The target is a SnoaL-like domain-containing protein from the Terrabacteria group.

Target sequence: MQEMTELKTVMTGFYDALSSGDEAFMDALICRHAGVLGIGTDPDEWWEGHATLRSKMKTQMAEMGGSVRIVGSDPRAYAEGSVGWVADRPRFRLDDGTESPIRLTATFHKEQDAWKLVQFHVSVGVPNEELIGKELTV

Starting binder: MVKKLTKEEAKKLVSEVAKENGYDLKVSDMSFELIFKLRNKKTGGYAYLIFQIRYEDGKRVAYPVNLRRGSLSPKDYRMLVRQLAERGLIEQ

The predicted pose of the binder on its target:
């Protein structure tokens, strides 16, 4: 496997598209094959398929618009053949510099000359001791 | 001390405060956080009110976790704090 600088650029593009509301970029980025999956921080956020994921990303862009940006934190990106994977700890940033960090992993498939997003998973880091005694959800 | 609100209750009450005090309101639902940007229509100054969303007993509950003055004048900020506190949206 090799370090893949192009996927770092793709991830920056993904963040910029979410921040600026670039729907065309996002639609083109999301892989069209069955098995595309987005997993958000909320238990209800399990988004299967291109149409669903595109729709949810459009909603996210509208929620962020004019107020919230997402900024990368030097993503780790690797590839083997036509498969790539990325991990990052991006931050949601407000105009006054306030930040909310999240954790992200994403996988990609190279189709012709372009890396397409196949899956992502985001979470909020929570200390394990804060989970004691709580019913966990999927 | 902690007031338990749904997302919709928080949106409604903050919207009412914004409307009553001459603020434009942008709501950003970030799933784990609910972020309100309040922009004073006269001055263009803004503040942020942030709620964290927690999943408790099968319900999503909004807890206020941050109020940022942003670019509001000290006078405008003090008034906004008072108005929000009167609605139970923050602790004064």
């Amino acid at each position: 496997m090799q370090e893949m600088t192009e996927l770092k650029t793709v991830m920056t593009g993904f963040y910029d598209a979410l921040s600026s509301g670039d729907e065309a970029f996002m639609d083109a980025l999301i892989c069209r094959h069955a098995g595309v999956l987005g997993i958000g921080t909320d238990p209800d956020e399990w988004w299967e398929g291109h149409a669903t994921l595109r729709s949810k990303m459009k909603t996210q862009m509208a929620e962020m618009g004019g107020s919230v940006r997402i900024v990368g934190s030097d993503p780790r990106a690797y590839a083997e053949g036509s498969v790539g994977w990325v991990a990052d700890r991006p931050r949601f940033r407000l105009d006054d510099g306030t930040e909310s960090p999240i954790r992200l992993t994403a996988t990609f498939h190279k189709e012709q000359d372009a890396w397409k997003l196949v899956q992502f998973h985001v979470s909020v880091g929570v200390p394990n001791e804060e989970l004691i005694g709580k019913e966990l959800t999927v | 001390m902690v007031k338990k609100l749904t997302k919709e209750e928080a949106k409604k009450l903050v919207s009412e405060v914004a409307k009553e005090n001459g603020y434009d309101l942008k709501v950003s639902d970030m799933s784990f956080e609910l972020i309100f940007k309040l922009r004073n229509k006269k001055t263009g100054g803004y503040a942020y009110l942030i709620f964290q969303i927690r999943y408790e007993d099968g319900k999503r509950v909004a807890y206020p976790v941050n109020l940022r003055r942003g670019s509001l004048s000290p006078k405008d900020y003090r008034m906004l704090v008072r108005q929000l506190a009167e609605r139970g949206l923050i602790e004064q």

All structures and binding effects described here were predicted by computation, and none was measured.

## Mutant 1: K26E, D29F, Y48W, Y55L

Given these mutations, the model expected greatly diminished binding. In the starting binder, Lys26 and Asp29 on the first strand had hydrogen-bonded to the target's helical Ala62 and Glu63. On the third strand, Tyr48 had covered target Leu94, Asp95 and Asp96, hydrogen-bonding to Asp95, and Tyr55 had rested against Thr137. The mutant could not be placed reliably on the target, so no single mutation could be blamed.

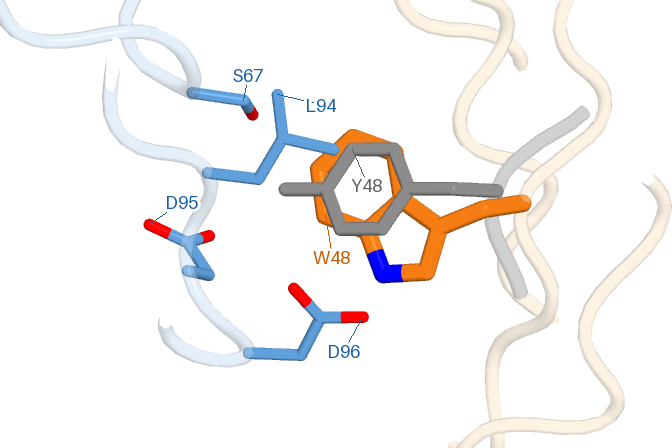
Y48W beside target Ser67, Leu94, Asp95 and Asp96, with the old side chain gray, the new one orange and target residues blue. Dashes in these pictures mark polar contacts in a single prediction; the discussion ignores those that don't recur across predictions.

## Mutant 2: D29K, S31Q, I35V, Y48P

With this set, the binder was predicted to bind far less avidly, and no dependable complex emerged. Binder Ser31, in a loop, had hydrogen-bonded to target Glu45, and Ile35, on the second strand, had leaned on target Leu94. Proline at 48 removed the tyrosine's ring and hydroxyl and generally suits strands poorly, though any of the four could have contributed.

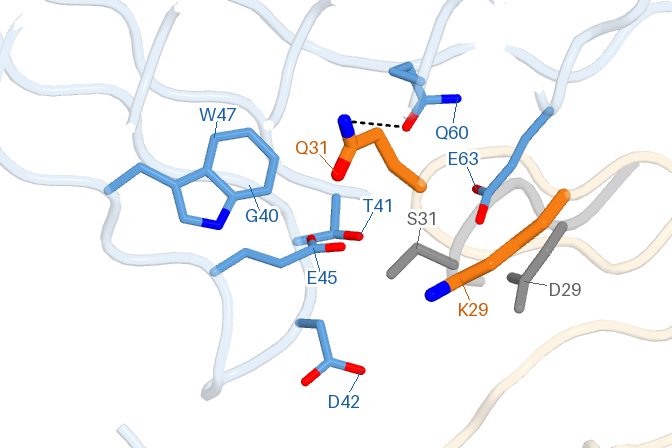
S31Q and D29K near target Thr41, Glu45, Gln60 and Glu63.

## Mutant 3: F32Q

The F32Q variant's affinity was estimated to be far below that of the current lead, still the starting design. From its binder loop, Phe32 had nestled among target Thr41, Phe92, Ser100, Ile102 and Val124. Glutamine hydrogen-bonded to Thr41 but let go of the rest, and binder Tyr46 lost contact with target Asp95. Polar bonds apparently could not replace a ring in this largely hydrophobic pocket.

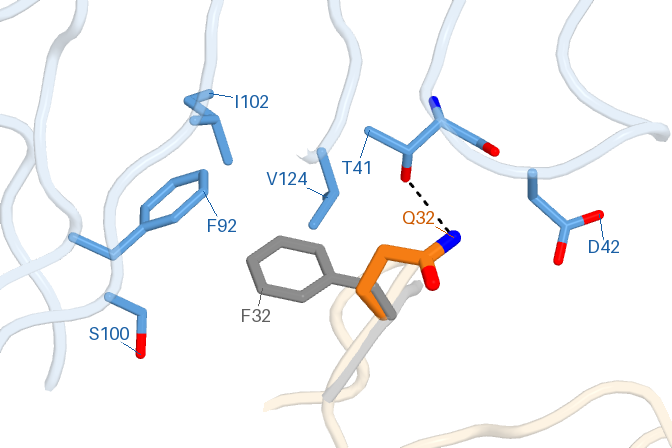
F32Q among target Thr41, Phe92, Ser100, Ile102 and Val124.

## Mutant 4: S31Q, I35T, Y55W, R68A

Here the model expected much poorer binding and found no trustworthy arrangement. Alanine could not reproduce the salt bridge to target Asp96 or the hydrogen bond to Thr98 that Arg68 had made from the binder's fourth strand. Threonine offered target Leu94 a smaller, more polar partner, while binder positions 31 and 55 both grew. Their individual costs could not be separated.

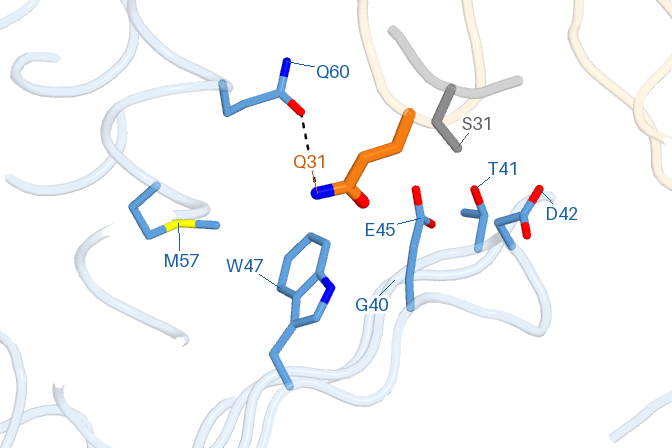
S31Q near target Thr41, Asp42, Glu45 and Trp47.

## Mutant 5: D29E

With D29E alone, the binder was predicted to hold the target far less tightly. Glutamate still made a backbone hydrogen bond to target Glu63 and added one to Gln60, but its charge now lay close to that of Glu63. Binder Lys26 and Ser28 lost their bonds to the Ala62 and Glu63 backbones, shifting to Ser67 and Met64, and binder Met30 came off Met64. The extra methylene probably introduced repulsion that unsettled the strand.

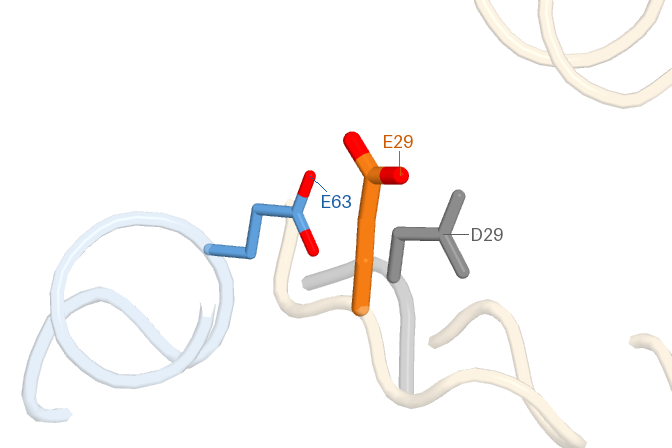
D29E beside target Glu63.

## Mutant 6: I50V

The I50V variant's estimated affinity was lower than the current lead's. Ile50, on the binder's third strand, had only grazed target Leu94 and Thr98, and the shorter valine made no lasting contact. Binder Arg68 settled against Thr98, while Tyr46 lost Asp95. Even this marginal hydrophobic contact seemed worth keeping.

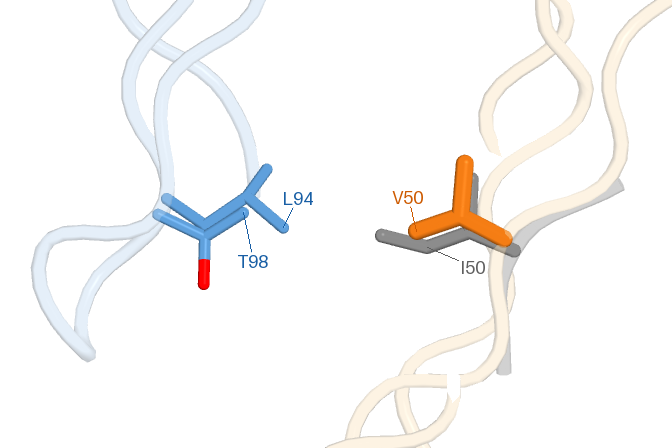
I50V near target Leu94 and Thr98.

## Mutant 7: S31K

Given S31K, the model expected severely diminished binding, with no credible placement of the binder. Lysine might have complemented target Glu45, the serine's hydrogen-bond partner, but charge was evidently not enough. This loop position probably had room only for a small side chain, which also fitted both mutants carrying S31Q.

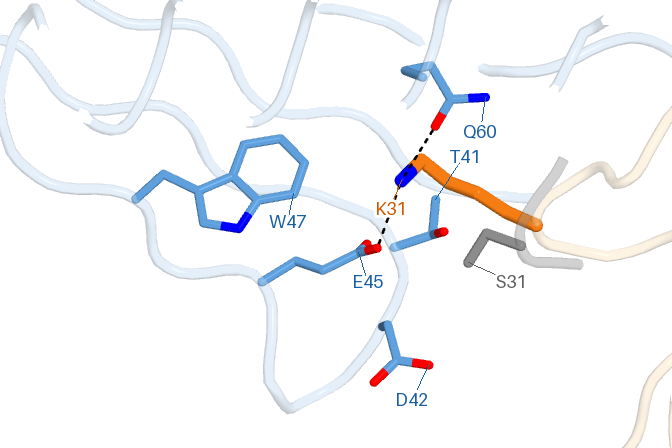
S31K near target Thr41, Asp42, Glu45 and Trp47.

## Mutant 8: S28A, E33R, I35L, Y55E

With these four, predicted binding was far less avid and the complex too uncertain to inspect. Alanine removed the binder's Ser28 hydroxyl, which had bonded to the target's Glu63 backbone. Arginine reversed the charge of second-strand Glu33, the partner of target Ser100. The side chains facing target Leu94 and Thr137 changed too, leaving the cause unresolved.

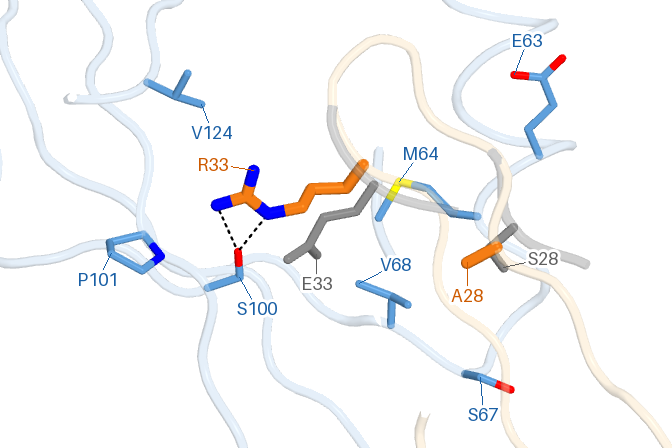
S28A and E33R near target Glu63, Met64 and Ser100.

## Mutant 9: M30L

The M30L variant's affinity was estimated to be higher than the current lead's. Met30, in the binder loop, had touched target Met64, Val68 and Phe92. Leucine kept only Phe92, while binder Lys37 gained contact with target Ser67. The contacts alone did not explain the improvement, although a compact, less flexible side chain may have seated better against Phe92. This mutant became the current lead.

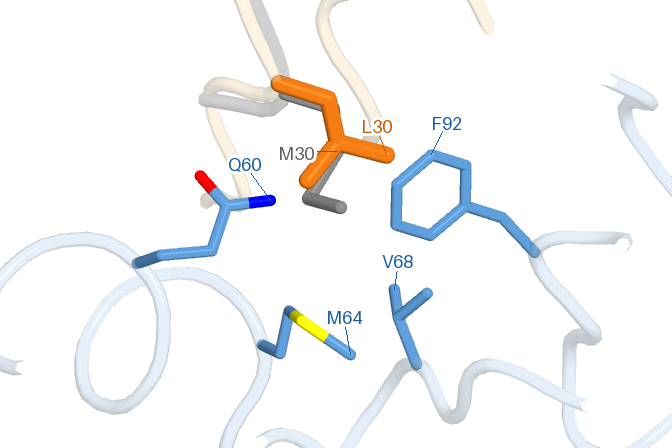
M30L among target Gln60, Met64, Val68 and Phe92.

## Mutant 10: A10M, G45K, K59E, G70S

Given this combination, the model expected improved binding. Binder positions 10, 45 and 59, in the first helix and the third and fourth strands, had no persistent target contact before or after. Gly70, in a loop, had merely brushed target Asp96, whereas serine sat against it and formed a hydrogen bond. Binder Lys37 lost its contact with Ser67. The new bond was a plausible source of the gain, but G70S was never tested alone. All four mutations joined M30L in the current lead.

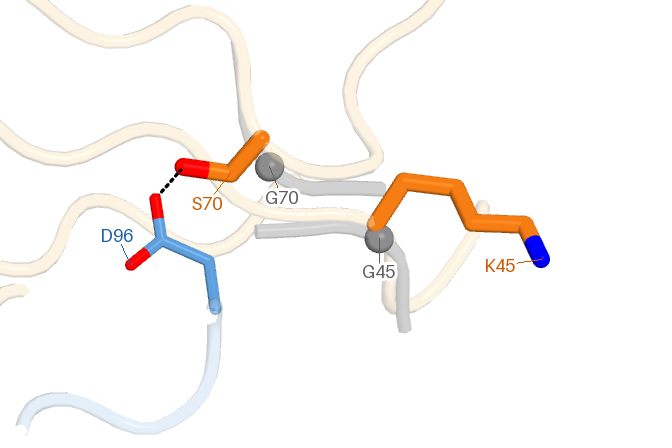
G70S and G45K, with target Asp96.

## Mutant 11: S28T, L30I, I35L, Y48F

With these conservative swaps, the binder was predicted to bind much less avidly. In the current lead, Tyr48 had hydrogen-bonded to target Ser67 and the Asp95 backbone. Phenylalanine kept the ring contacts but lost those bonds. Binder Thr28 traded the bond to Glu63 for contact with Val68, and Lys26 released Ala62. Binder Ile30 still met Phe92, but Leu35 only skimmed Val68 and Leu94. The lost hydrogen bonds were a likely cause, although no mutation was isolated.

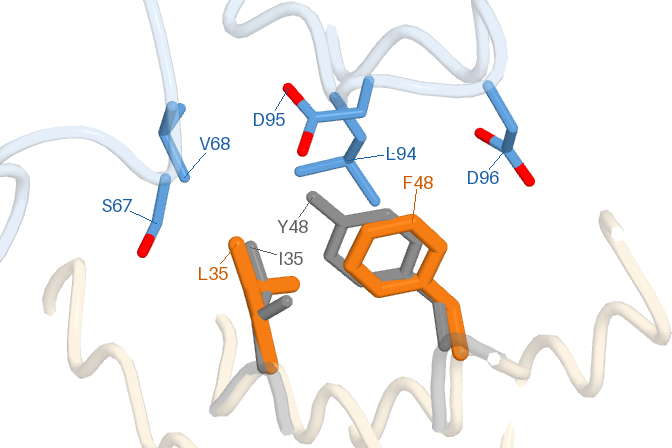
Y48F and I35L near target Ser67, Val68, Leu94, Asp95 and Asp96.

## Mutant 12: Y55F

The Y55F variant's estimated affinity was close to the current lead's. Without its hydroxyl, this third-strand ring no longer held its contact with target Thr137, which suggested that the contact contributed little. The mutation was not kept.

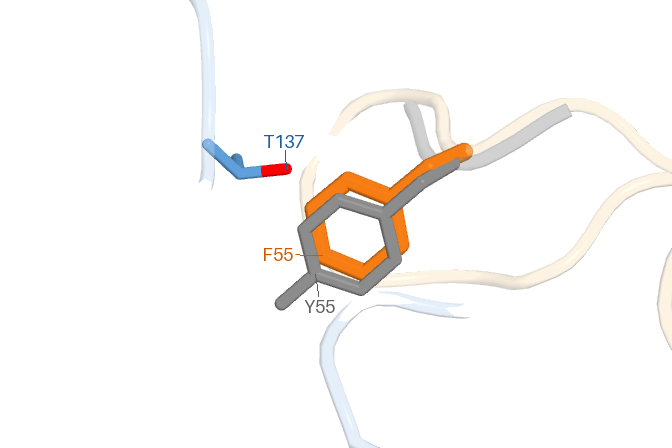
Y55F near target Thr137.

## Mutant 13: R54K

Given R54K, the model expected essentially unaltered binding. Arg54, also on the binder's third strand, had sat near the like charge of target Lys134. Lysine avoided that encounter but found no partner, so any repulsion had probably been mild. The current lead kept its arginine.

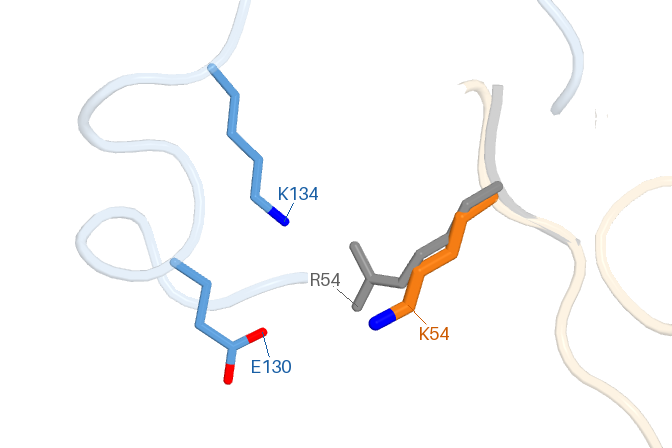
R54K near target Glu130 and Lys134.

## Mutant 14: V27R, D29M, E33A, Y48D

With these mutations, the binder was predicted to bind far more weakly and could not be positioned with confidence. Binder Val27 and Asp29 had lain by target Glu63, the former only loosely. Alanine removed the side chain that had bonded to target Ser100. Aspartate at 48 replaced a ring with negative charge beside target Asp95 and Asp96, plausibly a poor match, though only one of several suspects.

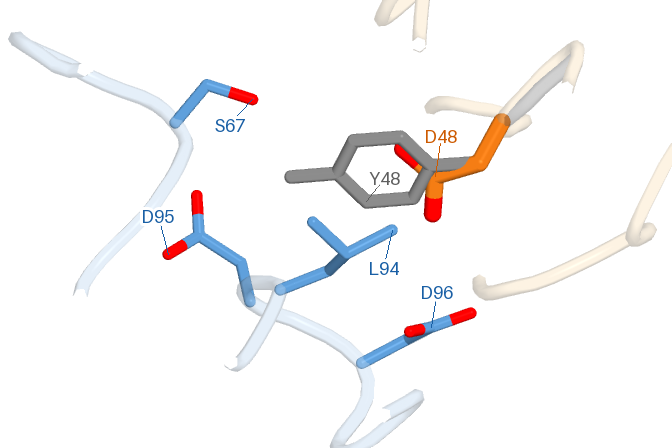
Y48D, with the mutant laid onto the earlier design's pose, near target Ser67, Leu94, Asp95 and Asp96.

## Mutant 15: Y46R, Y48H, I50Q, S70N

This variant's affinity was estimated to be far below the current lead's. On the binder's third strand, Arg46 replaced a ring contact with a salt bridge to target Asp95. His48 bonded to Asp96 but lost the tyrosine's bonds to Ser67 and Asp95, and Gln50 left Leu94 to bond with Ser100. Binder Asn70 preserved the Asp96 bond, while Lys26 and Ser31 lost theirs to Ala62 and Thr41. Taken together, the new polar contacts apparently did not repay what was lost.

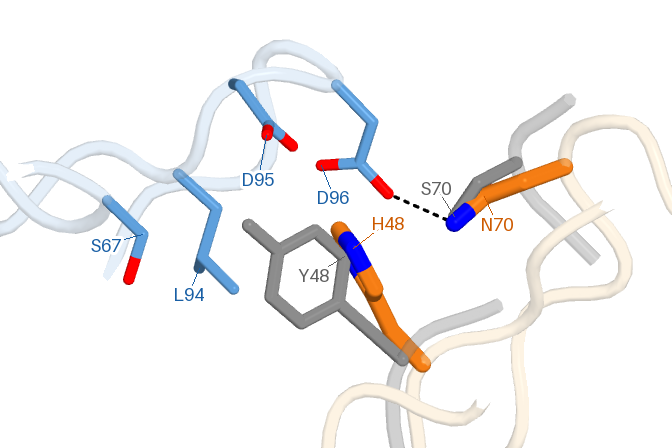
Y48H and S70N near target Ser67, Leu94, Asp95 and Asp96.

## Mutant 16: L30F

Given L30F, the model expected diminished binding. The ring reached target Glu63, Met64 and Val68 as well as Phe92, but binder Lys26 exchanged its bond to the Ala62 backbone for one to Ser67. The extra bulk may have nudged the first strand out of place. As with methionine, touching more of the target brought no advantage over leucine.

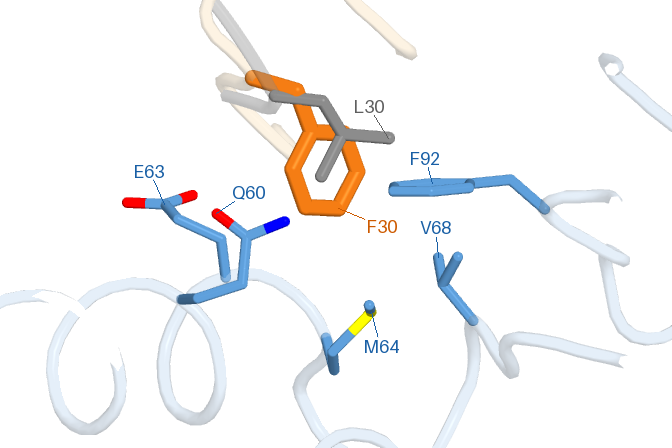
L30F among target Glu63, Met64, Val68 and Phe92.

## What the predictions favor

The best design was mutant 10, carrying A10M, M30L, G45K, K59E and G70S. Its modelled interface was confident, and it was predicted to bind far better than the starting design.

Final binder: MVKKLTKEEMKKLVSEVAKENGYDLKVSDLSFELIFKLRNKKTGKYAYLIFQIRYEDGERVAYPVNLRRSSLSPKDYRMLVRQLAERGLIEQ

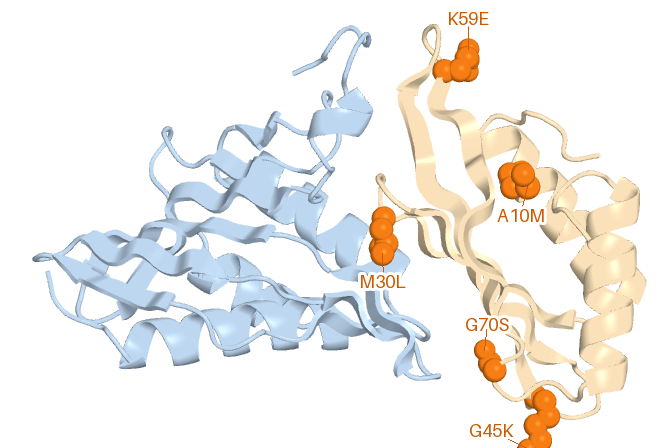
The final complex, with the target pale blue, the binder pale orange and side chains that differ from the start as orange spheres.

The clearest preferences lie at binder positions 29 to 32. The predictions favor aspartate over glutamate at 29, beside target Glu63, and leucine over methionine or phenylalanine at 30, against Phe92. They favor a small serine at 31, bonding to target Thr41 and Glu45, and phenylalanine at 32, filling the pocket by Phe92, Ile102 and Val124.

Around target Leu94, Asp95 and Asp96, the predictions favor hydrophobic cover edged with polar partners. Binder Ile35 and Ile50 meet the leucine, Tyr46 and Tyr48 supply rings, Lys37 and Arg68 form salt bridges, and Ser70 adds a hydrogen bond. Of these, only Ile50 was tested alone, although every mutant that replaced Tyr48 fared far worse in the predictions. Elsewhere, the best design retains binder Lys26 and Ser28 bonded to the target helix's backbone, Glu33 bonded to Ser100, and Arg60 paired with Asp42 and Asp44. Binder positions 54 and 55 appear to tolerate conservative changes.

The predictions argue against a longer acid at 29, extra bulk at 30 or 31, a polar replacement at 32 and a shorter side chain at 50. They also caution against trading established contacts for new ones, since added hydrogen bonds or salt bridges often accompanied weaker predicted binding.